# Side-chain replacements in an antibody Fv against a STAS/SEC14 domain protein

A mostly helical surface that mixes phenylalanine, leucine and proline with glutamate and glutamine poses a double problem: a binder must cover the nonpolar groups without leaving their polar neighbors buried and unpaired. The site here belongs to a STAS/SEC14 domain-containing protein from Alteromonadales, and the binder is an antibody Fv. All structures are computed models, and every binding outcome is predicted from them rather than measured.

Target sequence: MKQHGSYQLELRDRTIIVRFTAAWNRETAESMCRDFLELAQTLAAKPWACLVDLRDWGLGGPEVMEPIFEVNHWCAANNQQFEAVVCSKQLQQFFIQQLHTALPNTESRFFETEAEALDWLNDKGFC

Starting Fv: VH: QVQLQQSGAELMKPGASVKISCKATGYTYRGYYIAWVKQRPGHGLEWIGEILPYKGKINYNEKFKGKATFTADTSSNTAYMQLSSLTSEDSAVYYCARWISHKFSEVYWGQGTTLTVSS VL: DIQMTQTTSSLSASLGDRVTISCRASQDEEMIVNWYQQKPDGTVKLLIYYTGYLQSGVPSRFSGSGSGTDYSLTISNLEQEDIATYFCQQRSVGTATFGGGTKLEIK

Folding the sequences together gives this model.
């Protein structure tokens, strides 16, 4: 099945920046998860951080959540220390909070702007 | 096979407090919420709130702040709801239910605990 | 908070009928809508999650649909075991609200 929605991944030093766009289907989530893990595996031996930009994300159903939830289990076991989330809607925040139940030791915070999220990560020694 | 077993029926006097338990059995991961739901006789379901036992995170329906208090014992997989300063309005069946994060819903429900508050 | 209204509190239908139960949200906000069945003995179970996804073990004669403020649960080919009260539920950040319920009876 074709991907619906899109994502962009960027690595800045030891911080992965990921941006979600439009409504996702399973194929997009699986593709993002594969690409994300390819980058995260290069960081796994030492502490790293993630910035997730959801401002243009149109969400997805349970089939989108399942693969991301499993990637978060891997991240929790592989040294992800911080996650900054940029969102513009309460439902975006709700979806990510559900995924964060797989990240018990990762410190996560929500921001309205990317600038605030980057400032927080800079204070933690990232980006 | 996740199952939720609640404590038995309670008969209480006005002004007392009661603590209802909800024990989960079966293999489960720890990143799930337990919700509490009230149903008065002849009425619908009313969400009281939820607890994430492993992190101790709690969300209360504003209507029940001060009435309900959630706790949990992760070593025994048991969640608790305490209801304080009981009145006849607290007479109801109370359910616990397990929220499954990637389904966005309460998938497993306890059998209910009947609370009767009468003079 | 979003209120969920089920304007039909009681509904009678015949075996084999197609029945639709409606639920309306007070606001057109993004939210998650689930449907639950409560049997006469008090047993509650999930039927439909996230508007239209069928929970495992639920018969395929149940379906859900909706968007915006209007949501519905449909039972095709009504069976005796479908005698129950049906609740919609909205879910959002740190809160949940049930509809008032629709009691389904067989004529």
């Amino acid at each position: 099945m074709k991907q619906h929605g899109s994502y962009q991944l960027e690595l800045r030093d030891r911080t992965i920046i990921v941006r979600f766009t439009a409504a996702w289907n399973r194929e997009t989530a699986e593709s993002m998860c594969r690409d994300f893990l390819e980058l995260a595996q290069t960081l796994a031996a030492k502490p790293w951080a993630c910035l997730v930009d959801l401002r243009d994300w149109g969400l997805g159903g349970p089939e989108v959540m399942e693969p991301i939830f499993e990637v978060n289990h891997w991240c929790a076991a592989n040294n992800q220390q911080f996650e900054a989330v940029v969102c513009s809607k309460q439902l975006q925040q709700f979806f990510i909070q559900q995924l964060h139940t797989a990240l018990p030791n990762t410190e996560s915070r929500f921001f309205e702007t990317e600038a605030e999220a980057l400032d927080w990560l800079n204070d933690k020694g990232f980006c | 096979q996740v199952q939720l077993q609640q404590s038995g029926a309670e008969l209480m006097k006005p002004g007392a407090s009661v603590k209802i338990s909800c024990k989960a059995t079966g293999y489960t991961y720890r990143g799930y919420y337990i919700a509490w739901v009230k149903q008065r006789p002849g009425h619908g379901l009313e969400w009281i709130g939820e607890i994430l036992p492993y992190k101790g995170k709690i969300n209360y329906n504003e209507k029940f702040k001060g009435k309900a208090t959630f706790t949990a014992d992760t070593s025994s997989n048991t969640a608790y709801m305490q209801l304080s300063s009981l009145t006849s309005e607290d007479s109801a069946v109370y359910y616990c239910a397990r929220w499954i994060s990637h389904k966005f819903s309460e998938v497993y429900w306890g059998q209910g605990t009947t609370l009767t508050v009468s003079s | 908070d979003i209120q969920m209204t089920q304007t039909t509190s009681s509904l009678s239908a015949s075996l084999g009928d197609r029945v639709t139960i409606s639920c309306r949200a007070s606001q057109d906000e993004e939210m998650i809508v689930n449907w639950y069945q409560q049997k006469p003995d008090g047993t509650v179970k999930l039927l439909i999650y996230y508007t239209g996804y069928l929970q495992s073990g639920v018969p395929s004669r149940f379906s859900g649909s909706g968007s915006g403020t209007d949501y519905s649960l449909t039972i095709s080919n009504l069976e005796q075991e479908d005698i129950a009260t049906y609740f919609c539920q909205q879910r959002s950040v740190g809160t949940a609200t049930f509809g008032g319920g629709t009691k389904l009876e067989i004529k």

Binder residues are marked HC (heavy chain) or LC (light chain) and numbered sequentially along each chain. Each round modifies the reference, the best design up to that point, and is compared with it. The first reference is the starting Fv, which cannot be placed reliably on the target.

Round 1. Replacing G with Q at LC position 94, in CDR-L3, gives a better predicted binder, which becomes the reference. The Fv now adopts a defined pose, yet the glutamine makes no lasting contact with the target. The contacts do not explain the gain, although replacing a flexible glycine may restrain the loop.

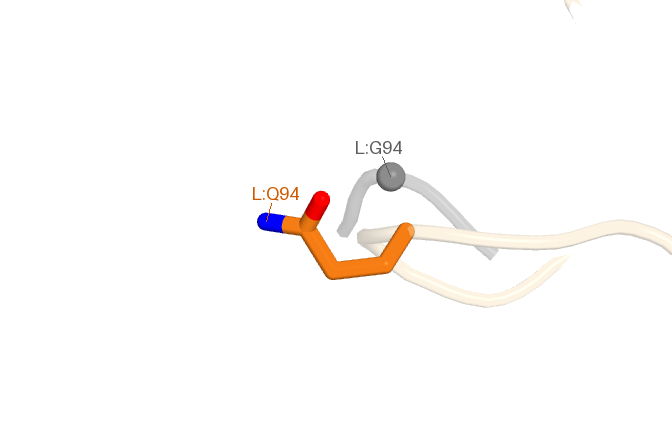
LC G to Q at position 94, with no target residue near enough to draw; close-ups show old side chains in gray, new ones in orange and target residues in blue. Each close-up shows one of several predicted models, with close polar atoms joined by dashes; the text goes by what most predictions agree on, which may be fewer bonds.

Round 2. Y to F at HC position 29 (CDR-H1), together with K to S at HC position 55 (CDR-H2), is predicted to be strongly deleterious. HC Y29 lies against target F69 and H73 and hydrogen-bonds to the latter, while HC K55 rests on target P104. The variant has no reliable pose. Either the missing hydroxyl or the shorter side chain could be responsible.

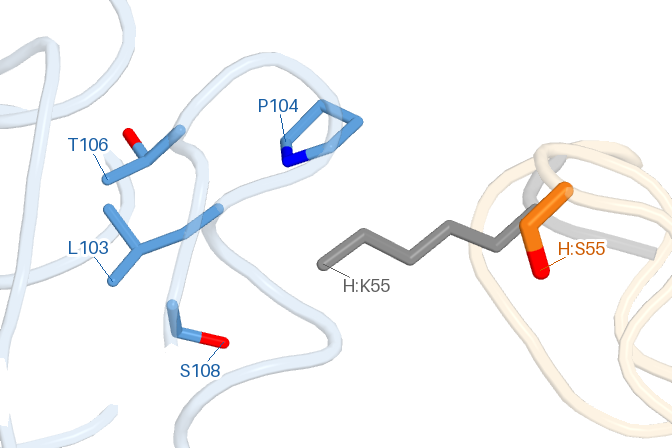
HC K to S at position 55, overlaid on the reference pose, near target L103, P104, T106 and S108.

Round 3. With S to A at HC position 101 and F to N at HC position 104, both in CDR-H3, the Fv is predicted to bind far more weakly. HC S101 contacts target Q98 and hydrogen-bonds to target T101, and HC F104 covers target M65, F94, F95 and Q98. The pose becomes uncertain. A small amide seems ill suited to that largely nonpolar patch, but the two effects are not separated.

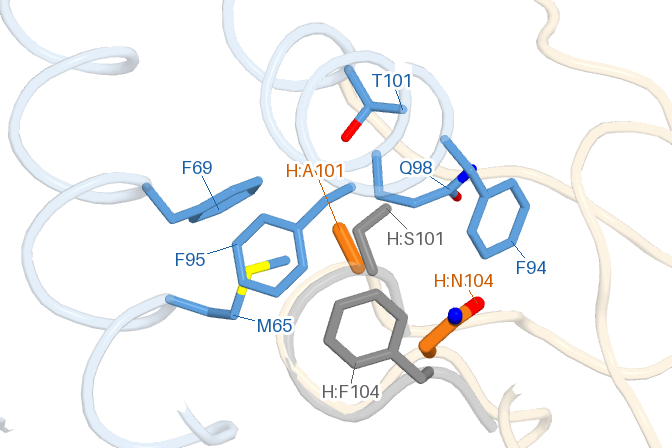
HC F to N at position 104 and S to A at position 101, with target M65, F69, F94, F95, Q98 and T101.

Round 4. Combining I to Y at LC position 32 (CDR-L1) with S to T at LC position 92 (CDR-L3) yields a much poorer predicted binder. In the reference, LC I32 sits against target F94 and F95, and LC S92 grazes target F94. Both replacements add bulk beside the same ring, so crowding may explain why the model no longer settles on a pose.

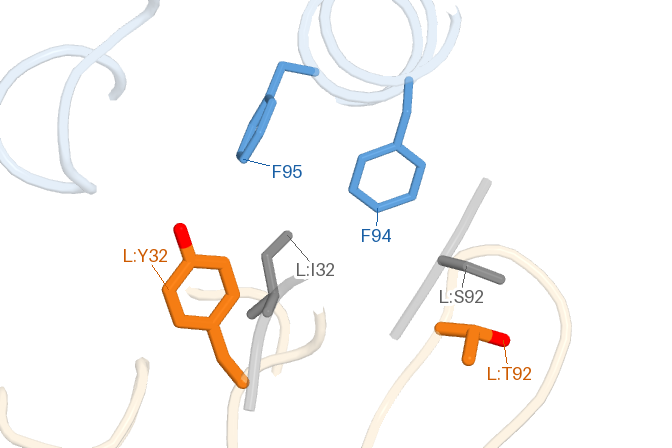
LC I to Y at position 32 and S to T at position 92, beside target F94 and F95.

Round 5. The CDR-H3 pair of W to R at HC position 99 and S to A at HC position 101 is predicted to be beneficial, and both are carried forward. Arginine keeps the tryptophan's hydrogen bond to target Q98 but gives up its packing against target F94 and Q98. Alanine trades the hydrogen bond to target T101 for close contact with it, and still meets target Q98. Elsewhere, HC H102 reaches target F69 and HC R30 hydrogen-bonds to target N105, while several contacts lapse, including that of HC K55. Neither replacement can be credited alone, but alanine's acceptance here points to the asparagine as the likelier problem in round 3.

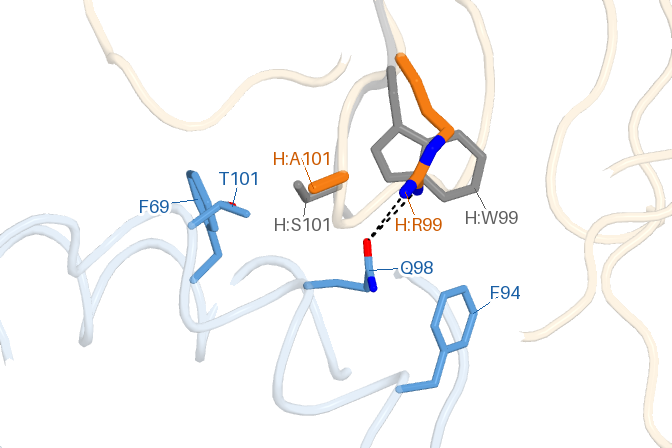
HC S to A at position 101 and W to R at position 99, with target F69, F94, Q98 and T101.

Round 6. Y to N at HC position 32, M to F at LC position 31 and R to E at LC position 91 give an Fv predicted to bind more tightly, and it becomes the reference. Direct contacts say little about why. HC position 32 has no stable contact before or after, LC F31 newly brushes target L91, and LC position 91 still only skims target F94. The benefit may be indirect, since HC H102 gains a hydrogen bond to target E66, HC F104 reaches target P62 and HC L52 meets target T101, although HC R30 loses its hydrogen bond.

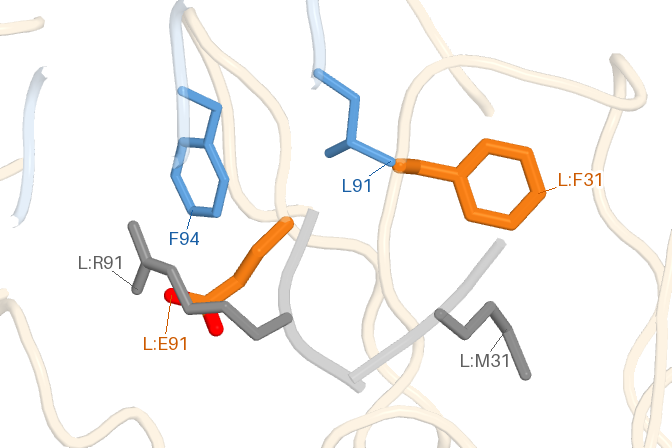
LC R to E at position 91 and M to F at position 31, near target L91 and F94.

Round 7. F to K at HC position 104, E to S at LC position 30 and Y to P at LC position 53 (CDR-L2) make a far poorer predicted binder. No dependable pose remains. Lysine brings a charge to the nonpolar patch that HC F104 covers. Serine is probably too short to reproduce the hydrogen bonds from LC E30 to the backbone of target Q90 and L91. Proline removes a ring that rests on target P62 and a hydrogen bond to target E63. Any of these could account for the result.

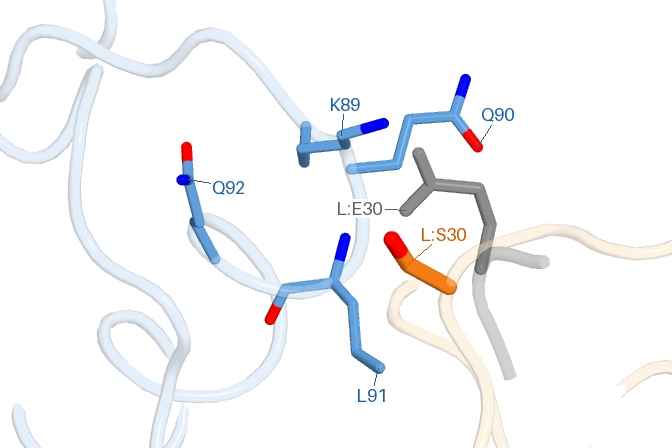
LC E to S at position 30, overlaid on the reference pose, near target K89, Q90, L91 and Q92.

Round 8. S to V at LC position 92 is predicted to be neutral, and the reference keeps serine. Valine turns a marginal contact with target F94 into packing against target Q90, L91 and F94. Meanwhile, a salt bridge to target K89 passes from LC E29 to LC E30, and HC F104 loses target F95, so gains and losses may cancel. Tolerance of a branched residue here makes the tyrosine the more probable cause in round 4.

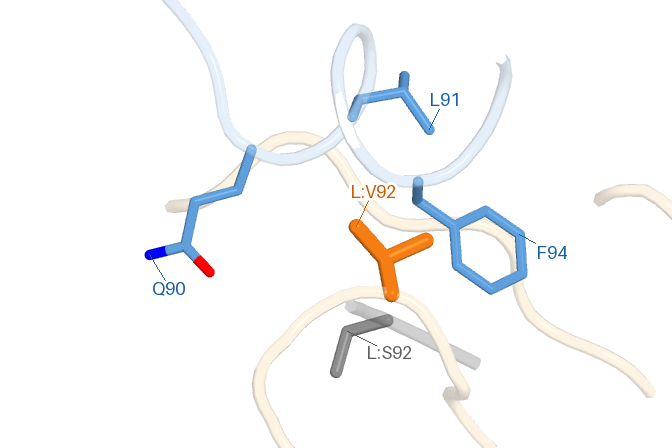
LC S to V at position 92, with target Q90, L91 and F94.

Round 9. The Fv with F to Y at LC position 31, in CDR-L1, is a better predicted binder and takes over as the reference. Phenylalanine brushes target L91, whereas tyrosine has no persistent target contact. LC E91 and S92 now lie firmly against target F94, but the hydrogen bond from HC H102 to target E66 and some heavy-chain packing disappear. The hydroxyl may suit an exposed position, though the contacts give no clear explanation.

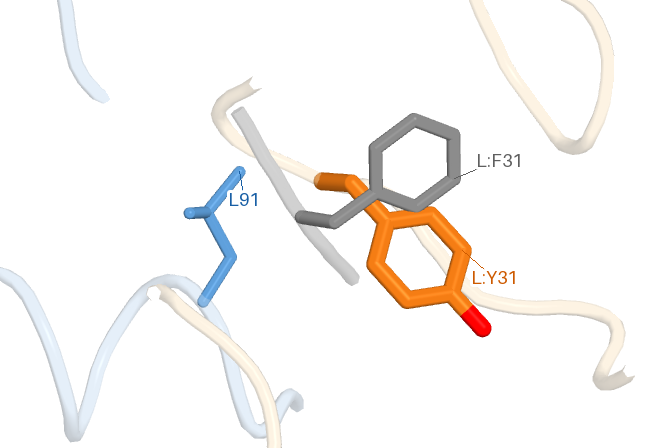
LC F to Y at position 31, near target L91.

Round 10. H to L at HC position 102, in CDR-H3, is predicted to be strongly deleterious. Histidine lies against target F69. Leucine keeps that contact, extends to target M65, Q98 and L99, and hydrogen-bonds through its backbone to target Q98. Nearby, HC F104 exchanges target M65 for F95. The broader contact does not explain the decline; a flat ring with a polar group may simply fit this position better.

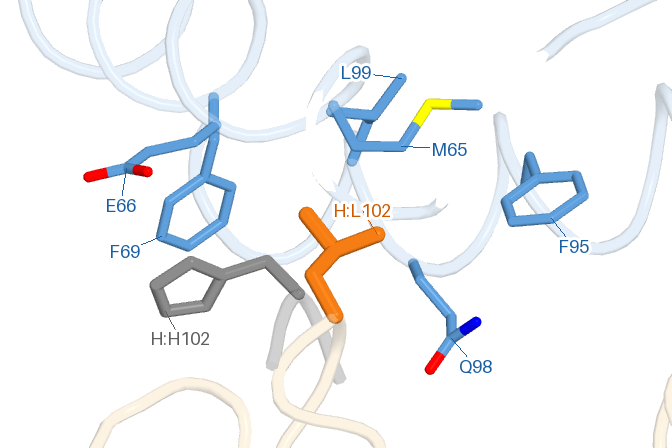
HC H to L at position 102, among target M65, E66, F69, F95, Q98 and L99.

Round 11. A variant with F to H at HC position 104, Y to L at LC position 49 (framework) and V to D at LC position 93 (CDR-L3) is predicted to bind much more weakly. It cannot be positioned with confidence. HC F104 covers target P62, M65 and F94, while LC Y49 and V93 only skirt target P62 and Q90, respectively. A smaller, more polar ring on the nonpolar patch is a plausible cause, but the other replacements may contribute.

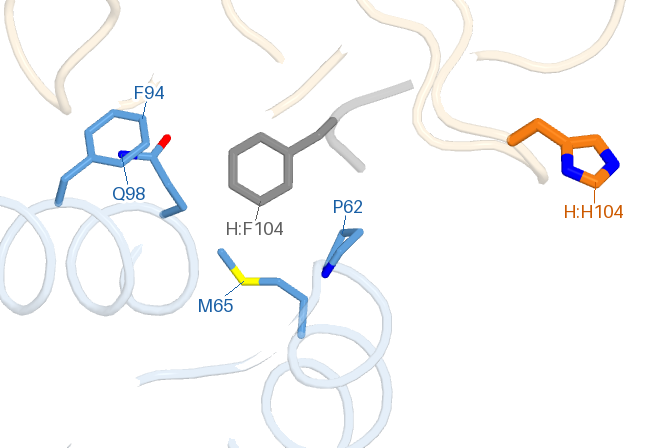
HC F to H at position 104, overlaid on the reference pose, near target P62, M65, F94 and Q98.

Round 12. On its own, F to V at HC position 104 produces a much poorer predicted binder. Valine retains contact with target P62 and M65 but no longer reaches target F94. Nonpolar character is therefore apparently insufficient. The position seems to need a large nonpolar ring spanning the patch, which also fits the results with asparagine, lysine and histidine.

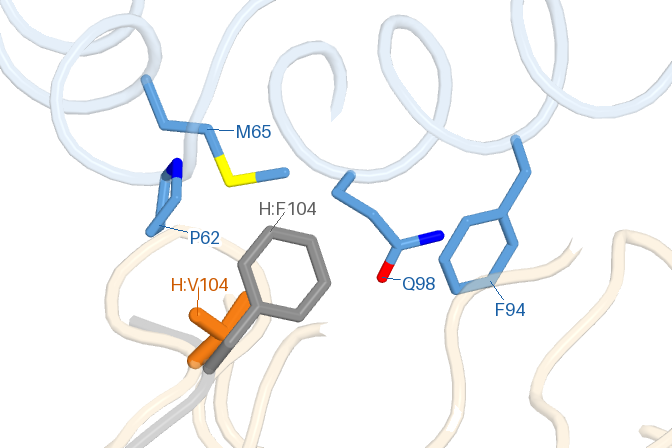
HC F to V at position 104, with target P62, M65, F94 and Q98.

Round 13. H to Y at HC position 102, E to L at LC position 91 and S to G at LC position 92 leave predicted binding about unchanged, and the reference stands. Tyrosine keeps target F69 and adds target M65 and E66. Leucine lies against target F94 as glutamate does, while glycine only grazes it. Elsewhere, the heavy chain gains contact with target T101, but LC Y50 loses its hydrogen bond to the backbone of target G60. The result fits a preference for a polar ring at HC position 102, although opposing effects could be hidden.

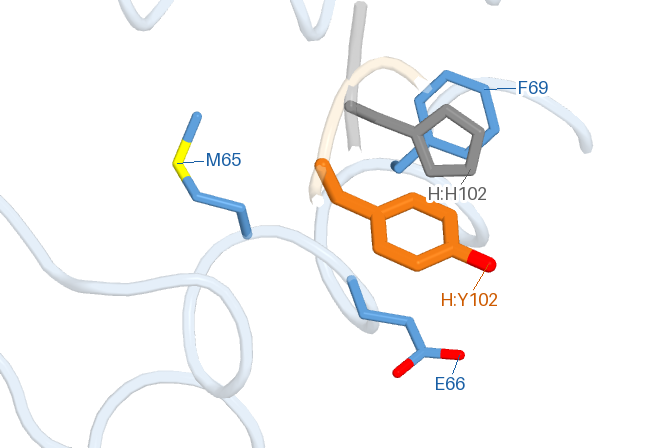
HC H to Y at position 102, with target M65, E66 and F69.

Round 14. K to R at HC position 103, in CDR-H3, is predicted to be neutral and is not retained. Lysine only just reaches target E66, whereas arginine forms a salt bridge with it, and HC H102 gains contact with target M65. The ion pair may do little more than repay the cost of shedding water from both charges.

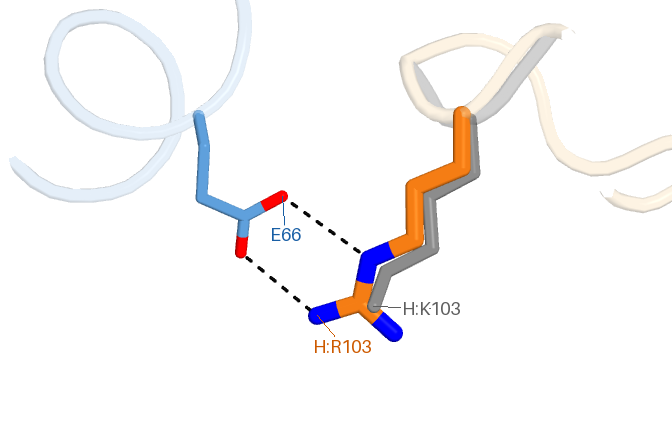
HC K to R at position 103, beside target E66.

Round 15. Exchanging Y for Q at LC position 50, in CDR-L2, is predicted to weaken binding sharply. Tyrosine hydrogen-bonds to the backbone of target G60 and lies across target G61 and P62. Glutamine makes only glancing contact with target G60, P62 and F95. HC F104 also loses target P62, and LC S92 loses target F94, despite new heavy-chain contacts elsewhere. The rigid ring probably covers the glycine-proline segment and positions its hydroxyl in a way that a flexible amide cannot.

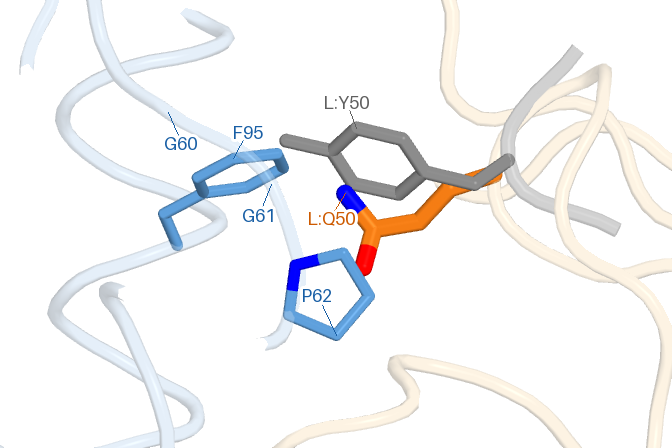
LC Y to Q at position 50, with target G60, G61, P62 and F95.

Round 16. Y to Q at HC position 54 (CDR-H2) and R to L at HC position 99 are together predicted to be highly deleterious. The pose becomes unreliable. HC Y54 rests on target P104, a favorable pairing of aromatic ring and proline, and HC R99 hydrogen-bonds to target Q98. Leucine lacks the side-chain donor that both tryptophan and arginine supply, but either loss could be decisive.

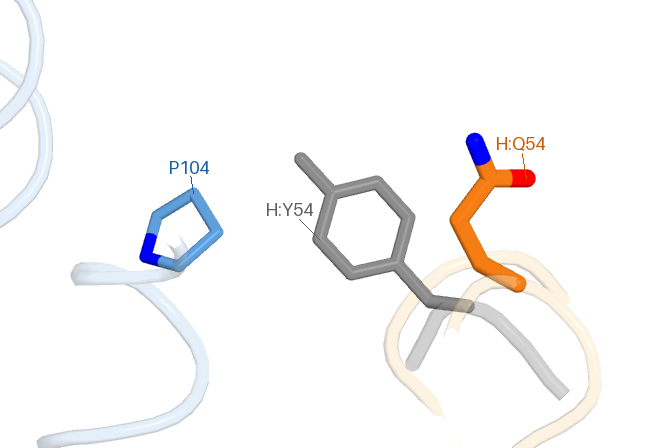
HC Y to Q at position 54, overlaid on the reference pose, beside target P104.

Round 17. With Y to F at HC position 33 (CDR-H1), A to V at HC position 101 and I to T at LC position 32, the Fv is a far poorer predicted binder. No trustworthy pose emerges. HC Y33 lightly contacts target Q98 and T101, HC A101 fits against both, and LC I32 meets target L91 and F94. A lost hydroxyl, crowding by valine or a polar threonine in a nonpolar contact could each be at fault.

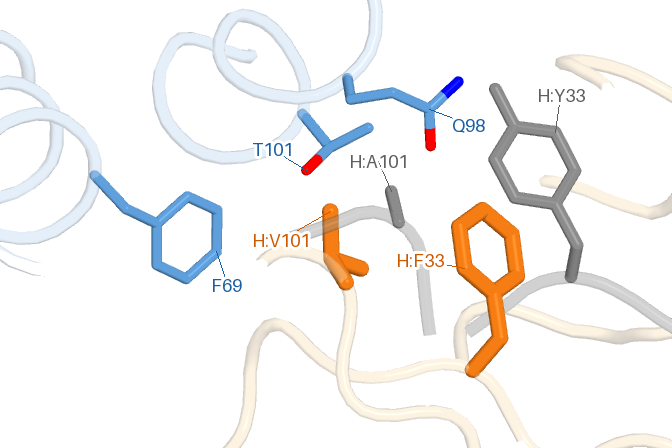
HC A to V at position 101 and Y to F at position 33, with target F69, Q98 and T101.

The best design overall comes from round 9. It carries HC N32, R99 and A101 with LC Y31, E91 and Q94, has a confidently modeled interface, and is a far better predicted binder than the starting Fv.

Final Fv: VH: QVQLQQSGAELMKPGASVKISCKATGYTYRGNYIAWVKQRPGHGLEWIGEILPYKGKINYNEKFKGKATFTADTSSNTAYMQLSSLTSEDSAVYYCARRIAHKFSEVYWGQGTTLTVSS VL: DIQMTQTTSSLSASLGDRVTISCRASQDEEYIVNWYQQKPDGTVKLLIYYTGYLQSGVPSRFSGSGSGTDYSLTISNLEQEDIATYFCQQESVQTATFGGGTKLEIK

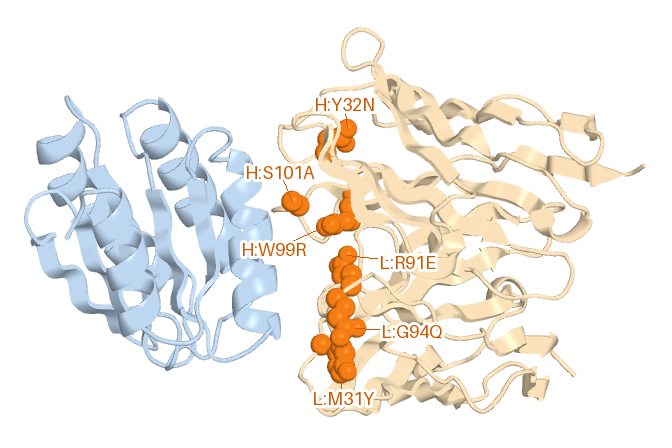
The final complex, with the target in pale blue, the binder in pale orange and side chains that differ from the start as orange spheres.

The predictions favor a binder that sets rings against this target's nonpolar patches. Single replacements give the clearest support to phenylalanine at HC position 104 over target P62, M65 and F94, tyrosine at LC position 50 along target G60 to P62, and histidine at HC position 102 against target F69, where tyrosine may also serve. Tyrosine is also preferred to phenylalanine at LC position 31, without a direct contact.

Combined replacements suggest, less firmly, a hydrogen-bond donor at HC position 99 for target Q98, a small residue at HC position 101, isoleucine at LC position 32 against target L91 and F94, and tyrosines at HC position 54 and LC position 53 against target P104 and P62. LC E29 adds a hydrogen bond to target Q90, while LC positions 91 and 92, beside target F94, and HC position 103 appear more tolerant. The predictions argue against a small or polar residue at HC position 104, glutamine at LC position 50 and leucine at HC position 102, and against assuming that extra packing or a new salt bridge makes a better design.